Scientist: An arginine stands out at this site on quinol monooxygenase from Actinomycetes, the first of three along a short stretch of strand beside a loop and a helical patch.

The target sequence is: MATIVSATWIAIEGHEGTVAESLQSLVEATHAEPGNLVYEVYVDDAEPRVFRIFEKYVDDDAFQAHIDSPHFSEYGTLGAIPHLEGRERRTFRAL

The starting nanobody is: QVQLQESGGGLVQPGGSLRLSCAASGLTGDPENDSWYRQAPGKERELVATTQYDKSITQYADSVKGRFTISRDNAKNTVSLQMNSLKPEDTAVYYCNLEVKEGNRYINYWGQGTQVTVSS

This is the structural model for those sequences.
């Protein structure tokens, strides 16, 4: 069954642009994954430091492949995460 | 709770080497990333090297690539940074960082820092 992920990344004040640029690259690369069905990033209208990431994968193995990918390492782990004051991730299954 | 202890800093001449170590204790969640950061006076803290827990993926800042090597000893819960061919530009306080997933949140733990000074 599909793996559904909701994540929140909160940029350090003044680092919003760096996080946004890294997330744009992550979006582009993630859409090329054969197991990714949805990868969308939203910025909070009132709080530009808050990014929400909505993800859907064909199964858990596809989600693990995303986390293990070179592009997640480059744009996520190295590009964005050092510029966050916090992040959260939840996983779901379709009802 | 999780505590990190750095060691191995000091004064070294240009071209020299140092090995930093970071020992973790009190782990209560799922480790995600082990990293070394550095901060020179008047500058923002910057990522130097990172390794994903239980993965072969490592990444380095361009300024240290080919000179620094991050490694992890899971049996000792220790991450190390081997620093070769040191330059004056590498002078900074070095901090180890462990990102741990605790429930749905990722919590960052920091060491106290160890001074590295590269001076002729």

How do they meet?

Colleague: All the structures here are models, so every effect on binding is a prediction, not a measurement. Numbering is sequential along each chain, with no antibody scheme. The binder's CDR3 loop follows the target strand from Arg87, the arginine you mention, to Arg90. Its CDR2 reaches target Asp68, Ser73 and Leu78 on the helices, and framework Tyr37 rests against the target's loop residue Pro82.

Scientist: The first trial mutates the binder's CDR2 with I57H. What happens?

Colleague: Predicted binding is about the same. Ile57 only grazes target Ser73, whereas the histidine ring rests against it, and binder Leu47 gains contact with target Pro82. The added contact brings no clear benefit, so the starting design remains the current lead.

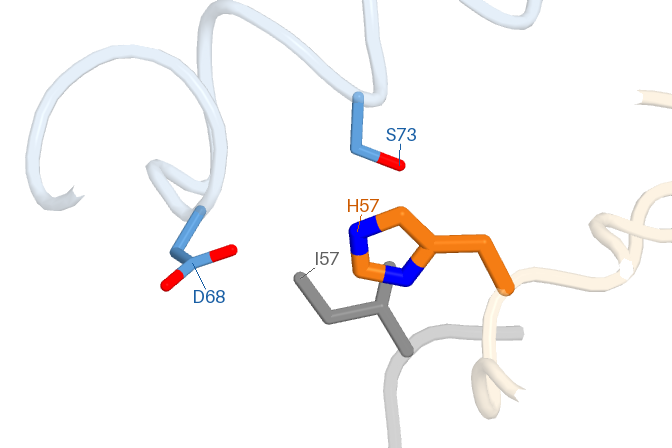
I57H near target Asp68 and Ser73, with the old side chain gray, the new one orange and target residues blue. Only one of the repeated predictions is pictured each time, with dashes for its possible hydrogen bonds; the description keeps to bonds found in a majority of the models.

Scientist: What about K101E with N104R, both in CDR3?

Colleague: Together they probably weaken predicted binding, and neither is kept. Lys101 hardly reaches target Arg89, while glutamate forms a salt bridge with it. Arg104 retains asparagine's backbone hydrogen bond to Arg89 but puts positive charge beside target Arg90. That repulsion may outweigh the new bridge, though this trial cannot separate the effects.

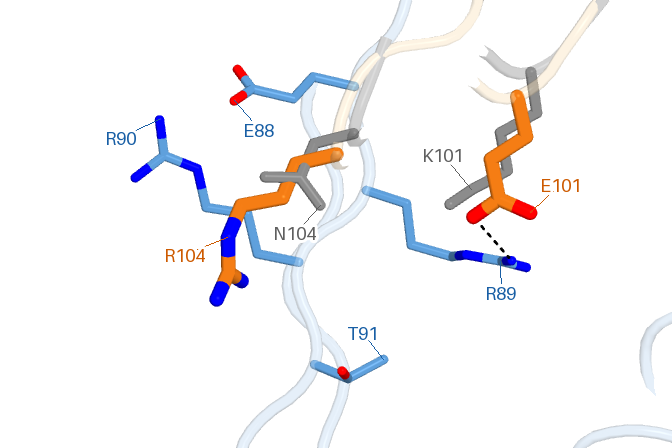
N104R and K101E with target Glu88, Arg89, Arg90 and Thr91.

Scientist: And I57V?

Colleague: It is computed to be roughly neutral and is not adopted. Valine is one carbon shorter than isoleucine and skims target Ser73 just as lightly, so there seems to be little contact to lose.

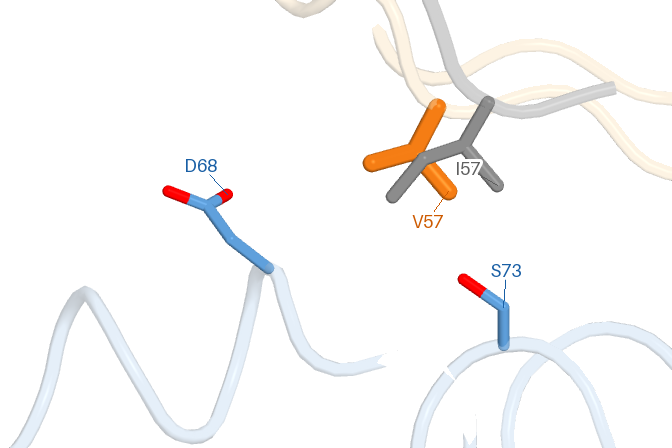
I57V beside target Asp68 and Ser73.

Scientist: How does I57L compare?

Colleague: This mutation is predicted to strengthen binding, and it gives us a new current lead. Leucine settles against target Ser73 and Leu78, while binder Leu47 gains contact with target Pro82 and His83. Leucine branches farther from the backbone than isoleucine, which may place its hydrophobic tip better against the helix.

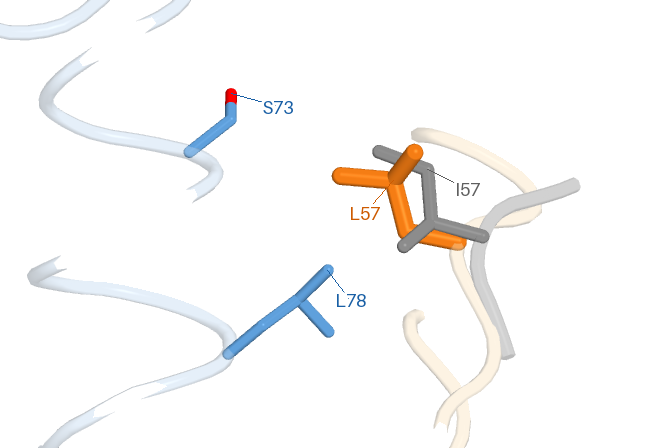
I57L with target Ser73 and Leu78, the old binder overlaid on the new pose.

Scientist: What does Y106T do in CDR3?

Colleague: It leaves predicted binding essentially unchanged, although the binder adopts a different pose. Tyr106 lies against target Arg87, pairs with its backbone and hydrogen-bonds to Arg89. Threonine instead makes both its backbone pairing and its packing contact with Arg89. The alternative arrangement offers no advantage, so tyrosine stays.

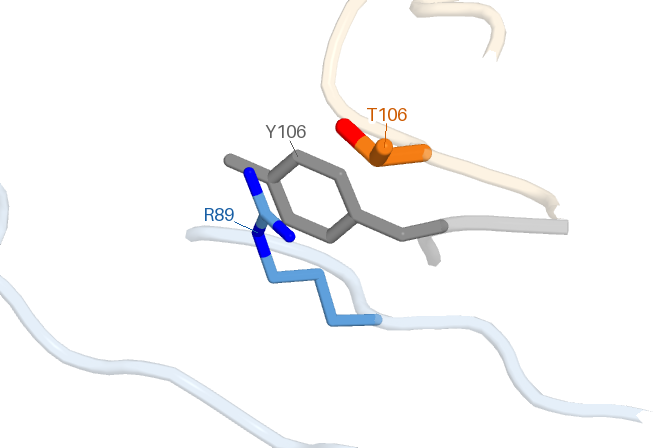
Y106T with target Arg89, the old binder overlaid on the new pose.

Scientist: Suppose T50P in CDR2 comes with N104G.

Colleague: That pair is computed to be unfavorable and is dropped. Position 50 trades contact with target Pro82 for Leu78. Gly104 keeps the backbone bond to target Arg89 but has no side chain to lay against Arg90. Binder Leu47, Leu57 and Asn108 also lose their contacts with target His83, Leu78 and Glu85, respectively. Proline restricts a backbone and glycine loosens it, so either could be responsible.

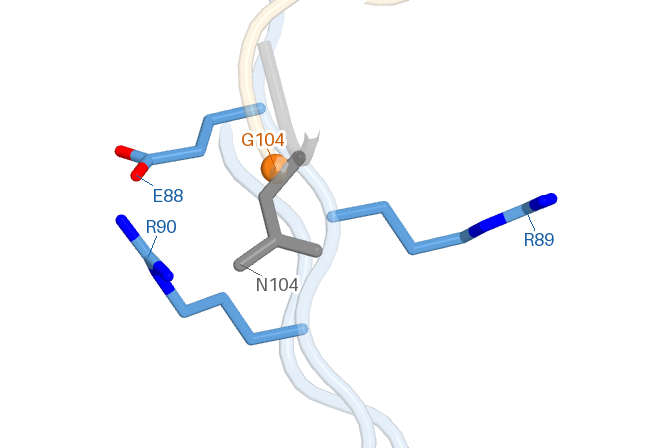
N104G beside target Glu88, Arg89 and Arg90.

Scientist: And N33T in CDR1 together with Y106D?

Colleague: They are predicted to weaken binding, so the current lead stands. Threonine loses asparagine's faint contact with target Thr77 and Ile81. Asp106 forms a salt bridge with target Arg89 but gives up tyrosine's backbone pairing and packing with Arg87. The pose shifts, costing contacts with target Thr77, Pro82 and His83. The new bridge apparently cannot make up for those losses.

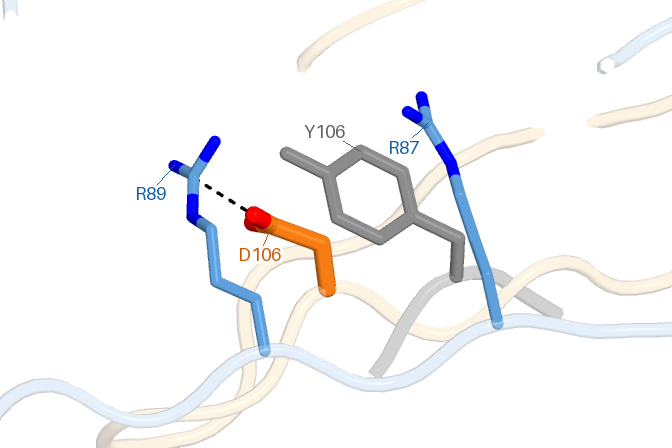
Y106D with target Arg87 and Arg89.

Scientist: What if Y106D is paired with N104E?

Colleague: Predicted binding weakens sharply, and the pair is discarded. Asn104 and Tyr106 normally pair with the backbone of target Arg89 and Arg87, but this variant has no reliable placement, so its contacts cannot be read. Acidic residues look complementary to an arginine-rich strand, yet charge alone seems insufficient.

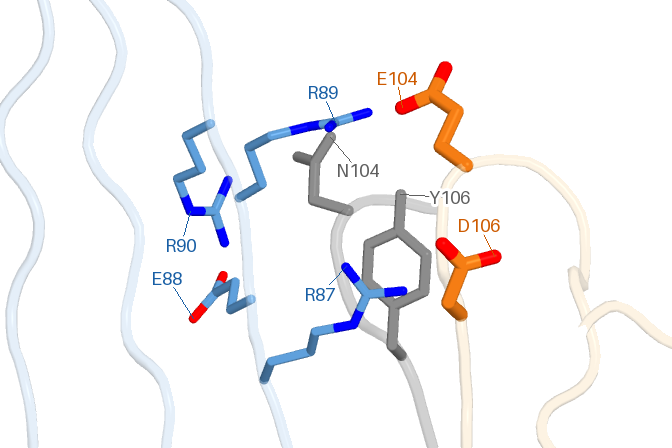
Y106D and N104E with target Arg87, Glu88, Arg89 and Arg90, the variant overlaid on the earlier pose.

Scientist: What comes of E99K in CDR3?

Colleague: It is computed to be strongly unfavorable. Glu99 forms a salt bridge with target Arg87, and with lysine there the model finds no dependable pose. Replacing attraction with repulsion is the likely cause, which suggests that this charge pair anchors the loop. Glutamate stays.

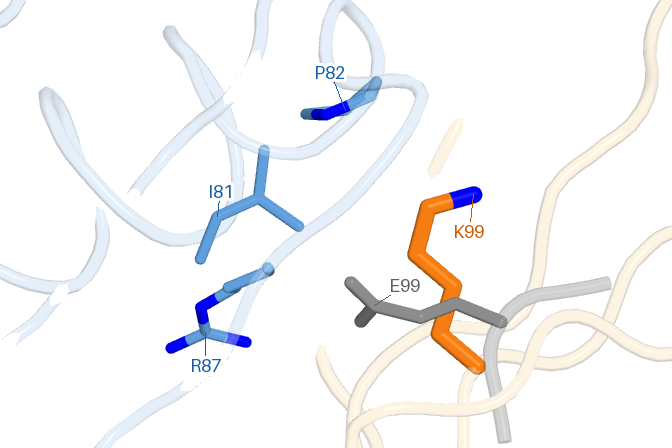
E99K near target Ile81, Pro82 and Arg87.

Scientist: How about N104S alone?

Colleague: Predicted binding hardly changes, and asparagine is retained. Serine preserves both the backbone bond to target Arg89 and the contact with Arg90, so a small polar residue seems adequate. The pose does shift, and binder Tyr37, Leu47 and Thr50 lose contacts around target Pro82 and His83, with no evident penalty.

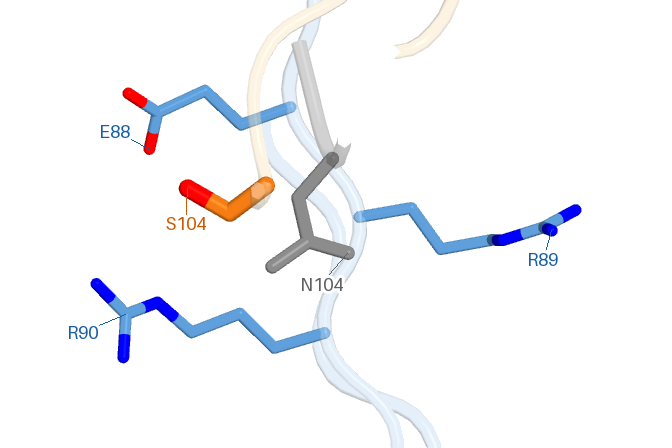
N104S beside target Glu88, Arg89 and Arg90.

Scientist: What is the effect of Q52S in CDR2?

Colleague: It is computed to be favorable and joins I57L in the current lead. Gln52 rests against target Thr77, whereas serine makes no lasting contact with the target. Binder Leu57 now reaches Thr77 instead. Shortening the polar side chain may leave room for leucine to fit more fully against the helix.

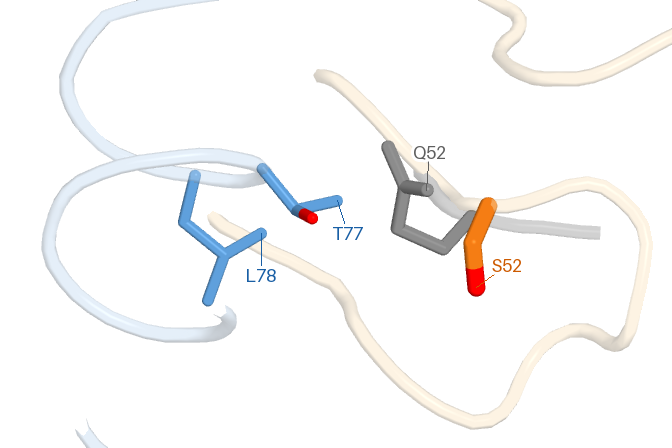
Q52S near target Thr77 and Leu78.

Scientist: And K101F?

Colleague: That mutation is predicted to weaken binding and is not kept. In the current lead, Lys101 sits close to the like charge of target Arg89. Phenylalanine removes that repulsion and lies against the arginine, but the pose moves. Binder Glu44, Leu47 and Gln59 gain contacts with target His15, Leu78 and Ser73, while contacts around Pro82 and His83 are lost. The exchange may be a poor one, although N104S tolerates similar losses, so they are not a full explanation.

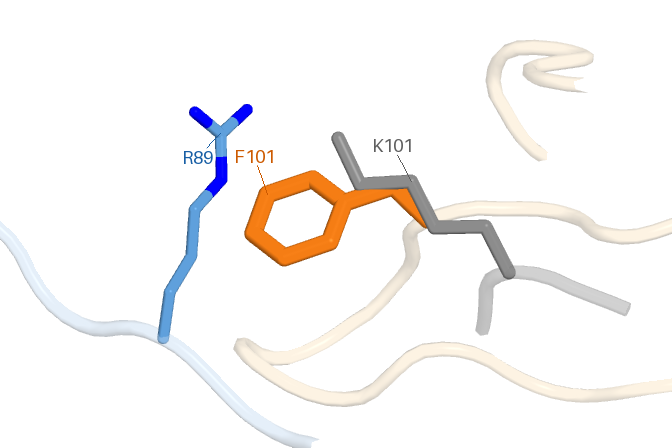
K101F with target Arg89.

Scientist: What about N104S combined with R105T?

Colleague: The combination is computed to be unfavorable and is set aside. Ser104 keeps the contacts with target Arg89 and Arg90 and adds a hydrogen bond to Glu88. Arg105 lies along that glutamate, whereas threonine only brushes it and Arg87. Since N104S alone is neutral in an earlier lead, suspicion falls on losing the long, positive side chain, though R105T is not tested alone.

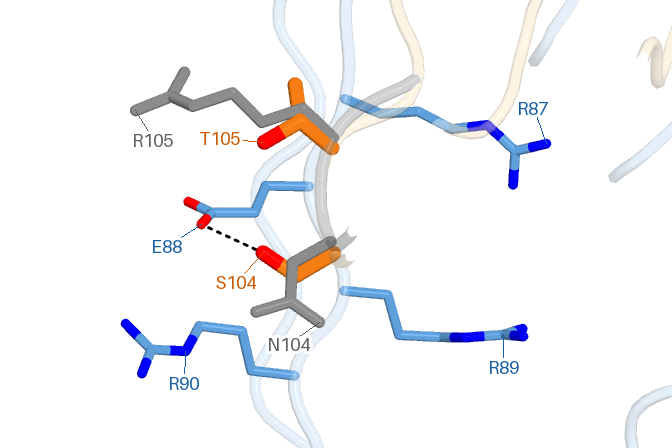
N104S and R105T with target Arg87, Glu88, Arg89 and Arg90.

Scientist: How does L57R fare?

Colleague: It is predicted to weaken binding greatly, so leucine stays. Arginine leaves leucine's patch of target Ser73, Thr77 and Leu78 to touch Ile67 and form a salt bridge with Asp68. The pose shifts, and contacts with target Pro82 and His83 disappear. The long, charged side chain seems to draw the binder away from a better fit.

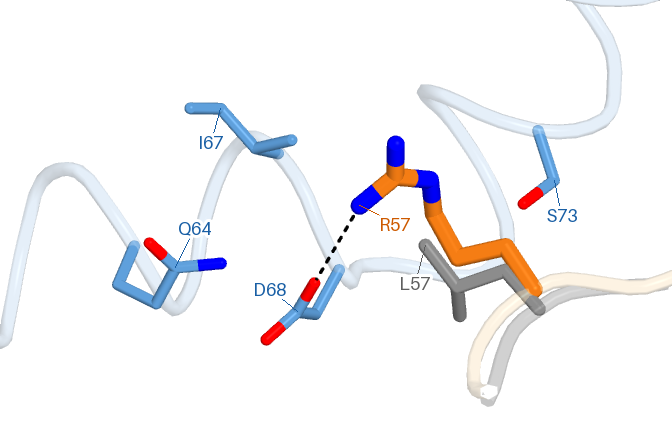
L57R with target Gln64, Ile67, Asp68 and Ser73, the old binder overlaid on the new pose.

Scientist: And Y106I?

Colleague: It is computed to be highly unfavorable and is dropped. Tyrosine's contacts with target Arg87 and Arg89 give way to a complex too uncertain to interpret. Isoleucine lacks both the ring and the hydroxyl. Threonine also lacks the ring yet is tolerated in an earlier lead, so polarity may matter, but the contacts do not settle this.

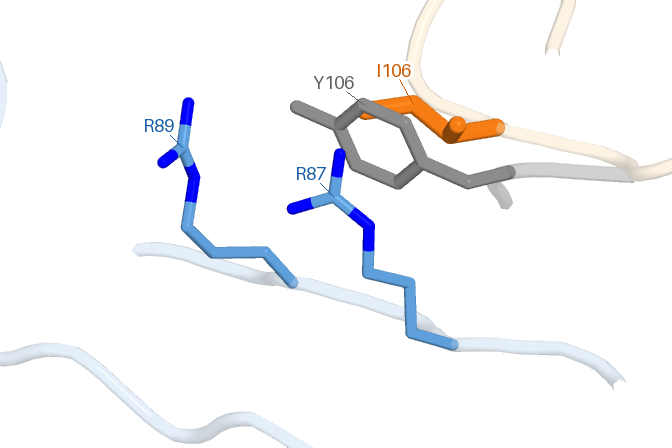
Y106I with target Arg87 and Arg89, the variant overlaid on the earlier pose.

Scientist: What does N104K do?

Colleague: Predicted binding weakens, and the current lead is unchanged. Lysine keeps asparagine's backbone bond to target Arg89 and its contact with Arg90, so the contacts do not explain the decline. Positive charge near these arginines is a plausible cost, consistent with the trial containing N104R.

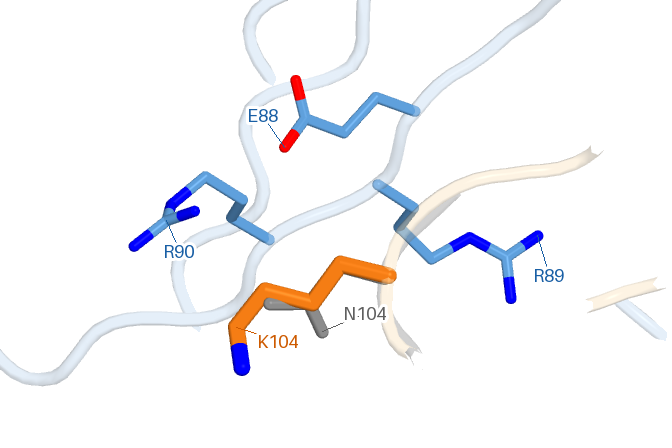
N104K beside target Glu88, Arg89 and Arg90.

Scientist: Suppose L57F is combined with N104D.

Colleague: Together they are predicted to weaken binding severely, and neither is kept. Leu57 normally fits the target helix and Asn104 the target strand, but this variant yields no trustworthy pose. Phenylalanine may be too bulky, or aspartate may disturb CDR3, and the trial cannot tell us which.

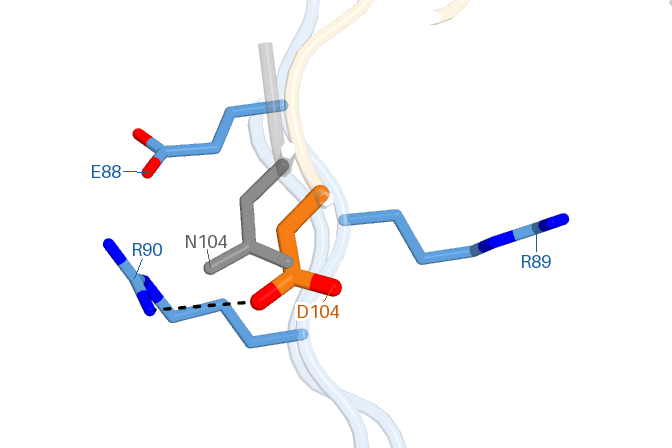
N104D beside target Glu88, Arg89 and Arg90.

Scientist: And N33R in CDR1 with S56D in CDR2?

Colleague: This pair is computed to be strongly favorable and enters the current lead. Asn33 only skims target Thr77, Ile81 and Arg87. Arginine hydrogen-bonds to the backbone of Thr77 and lies against Thr77 and Pro82, its length apparently letting it span helix and loop. Position 56 has no steady target contact as either serine or aspartate, but neighboring Lys55 gains a hydrogen bond to the backbone of target Asp68. Arg33 is the more visible contributor, though Asp56 could help indirectly and neither mutation is isolated.

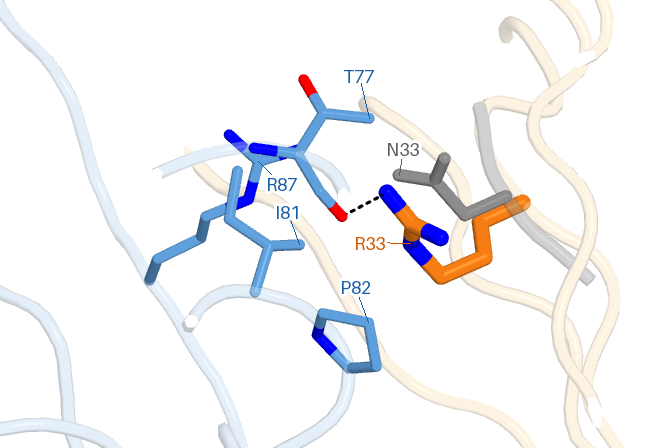
N33R with target Thr77, Ile81, Pro82 and Arg87.

Scientist: Which design comes out best overall?

Colleague: The one carrying N33R, Q52S, S56D and I57L. It is predicted to bind far more strongly than the starting nanobody, with a confidently modeled interface.

Its sequence is: QVQLQESGGGLVQPGGSLRLSCAASGLTGDPERDSWYRQAPGKERELVATTSYDKDLTQYADSVKGRFTISRDNAKNTVSLQMNSLKPEDTAVYYCNLEVKEGNRYINYWGQGTQVTVSS

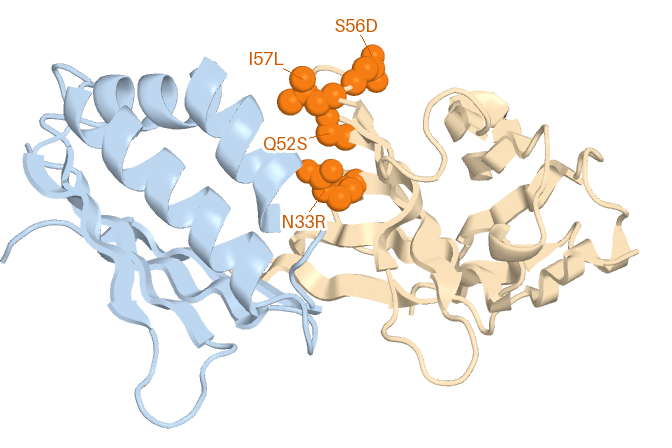
The final complex, with the target pale blue, the binder pale orange and the side chains that differ from the start as orange spheres.

Scientist: So what does this target want from a binder?

Colleague: Along the target strand, the predictions favor an acidic residue at binder position 99 facing Arg87, with Asn104 and Tyr106 pairing with the backbone of Arg89 and Arg87. Position 104 suits a small, uncharged polar side chain, and Arg105 appears useful beside target Glu88.

On the helical patch, they favor leucine at binder position 57 against target Ser73, Thr77 and Leu78, with a small serine at 52. Arg33, introduced together with Asp56, reaches target Thr77 and Pro82. Binder Tyr37, Leu47 and Thr50 also gather around Pro82.

They disfavor lysine at binder positions 99 and 104, arginine at 57, phenylalanine at 101 and isoleucine at 106. Every combination placing an acid at 104 or 106 also weakens predicted binding, despite the nearby arginines. A new salt bridge appears to be a poor trade when it comes at the cost of the existing packing or backbone pairing.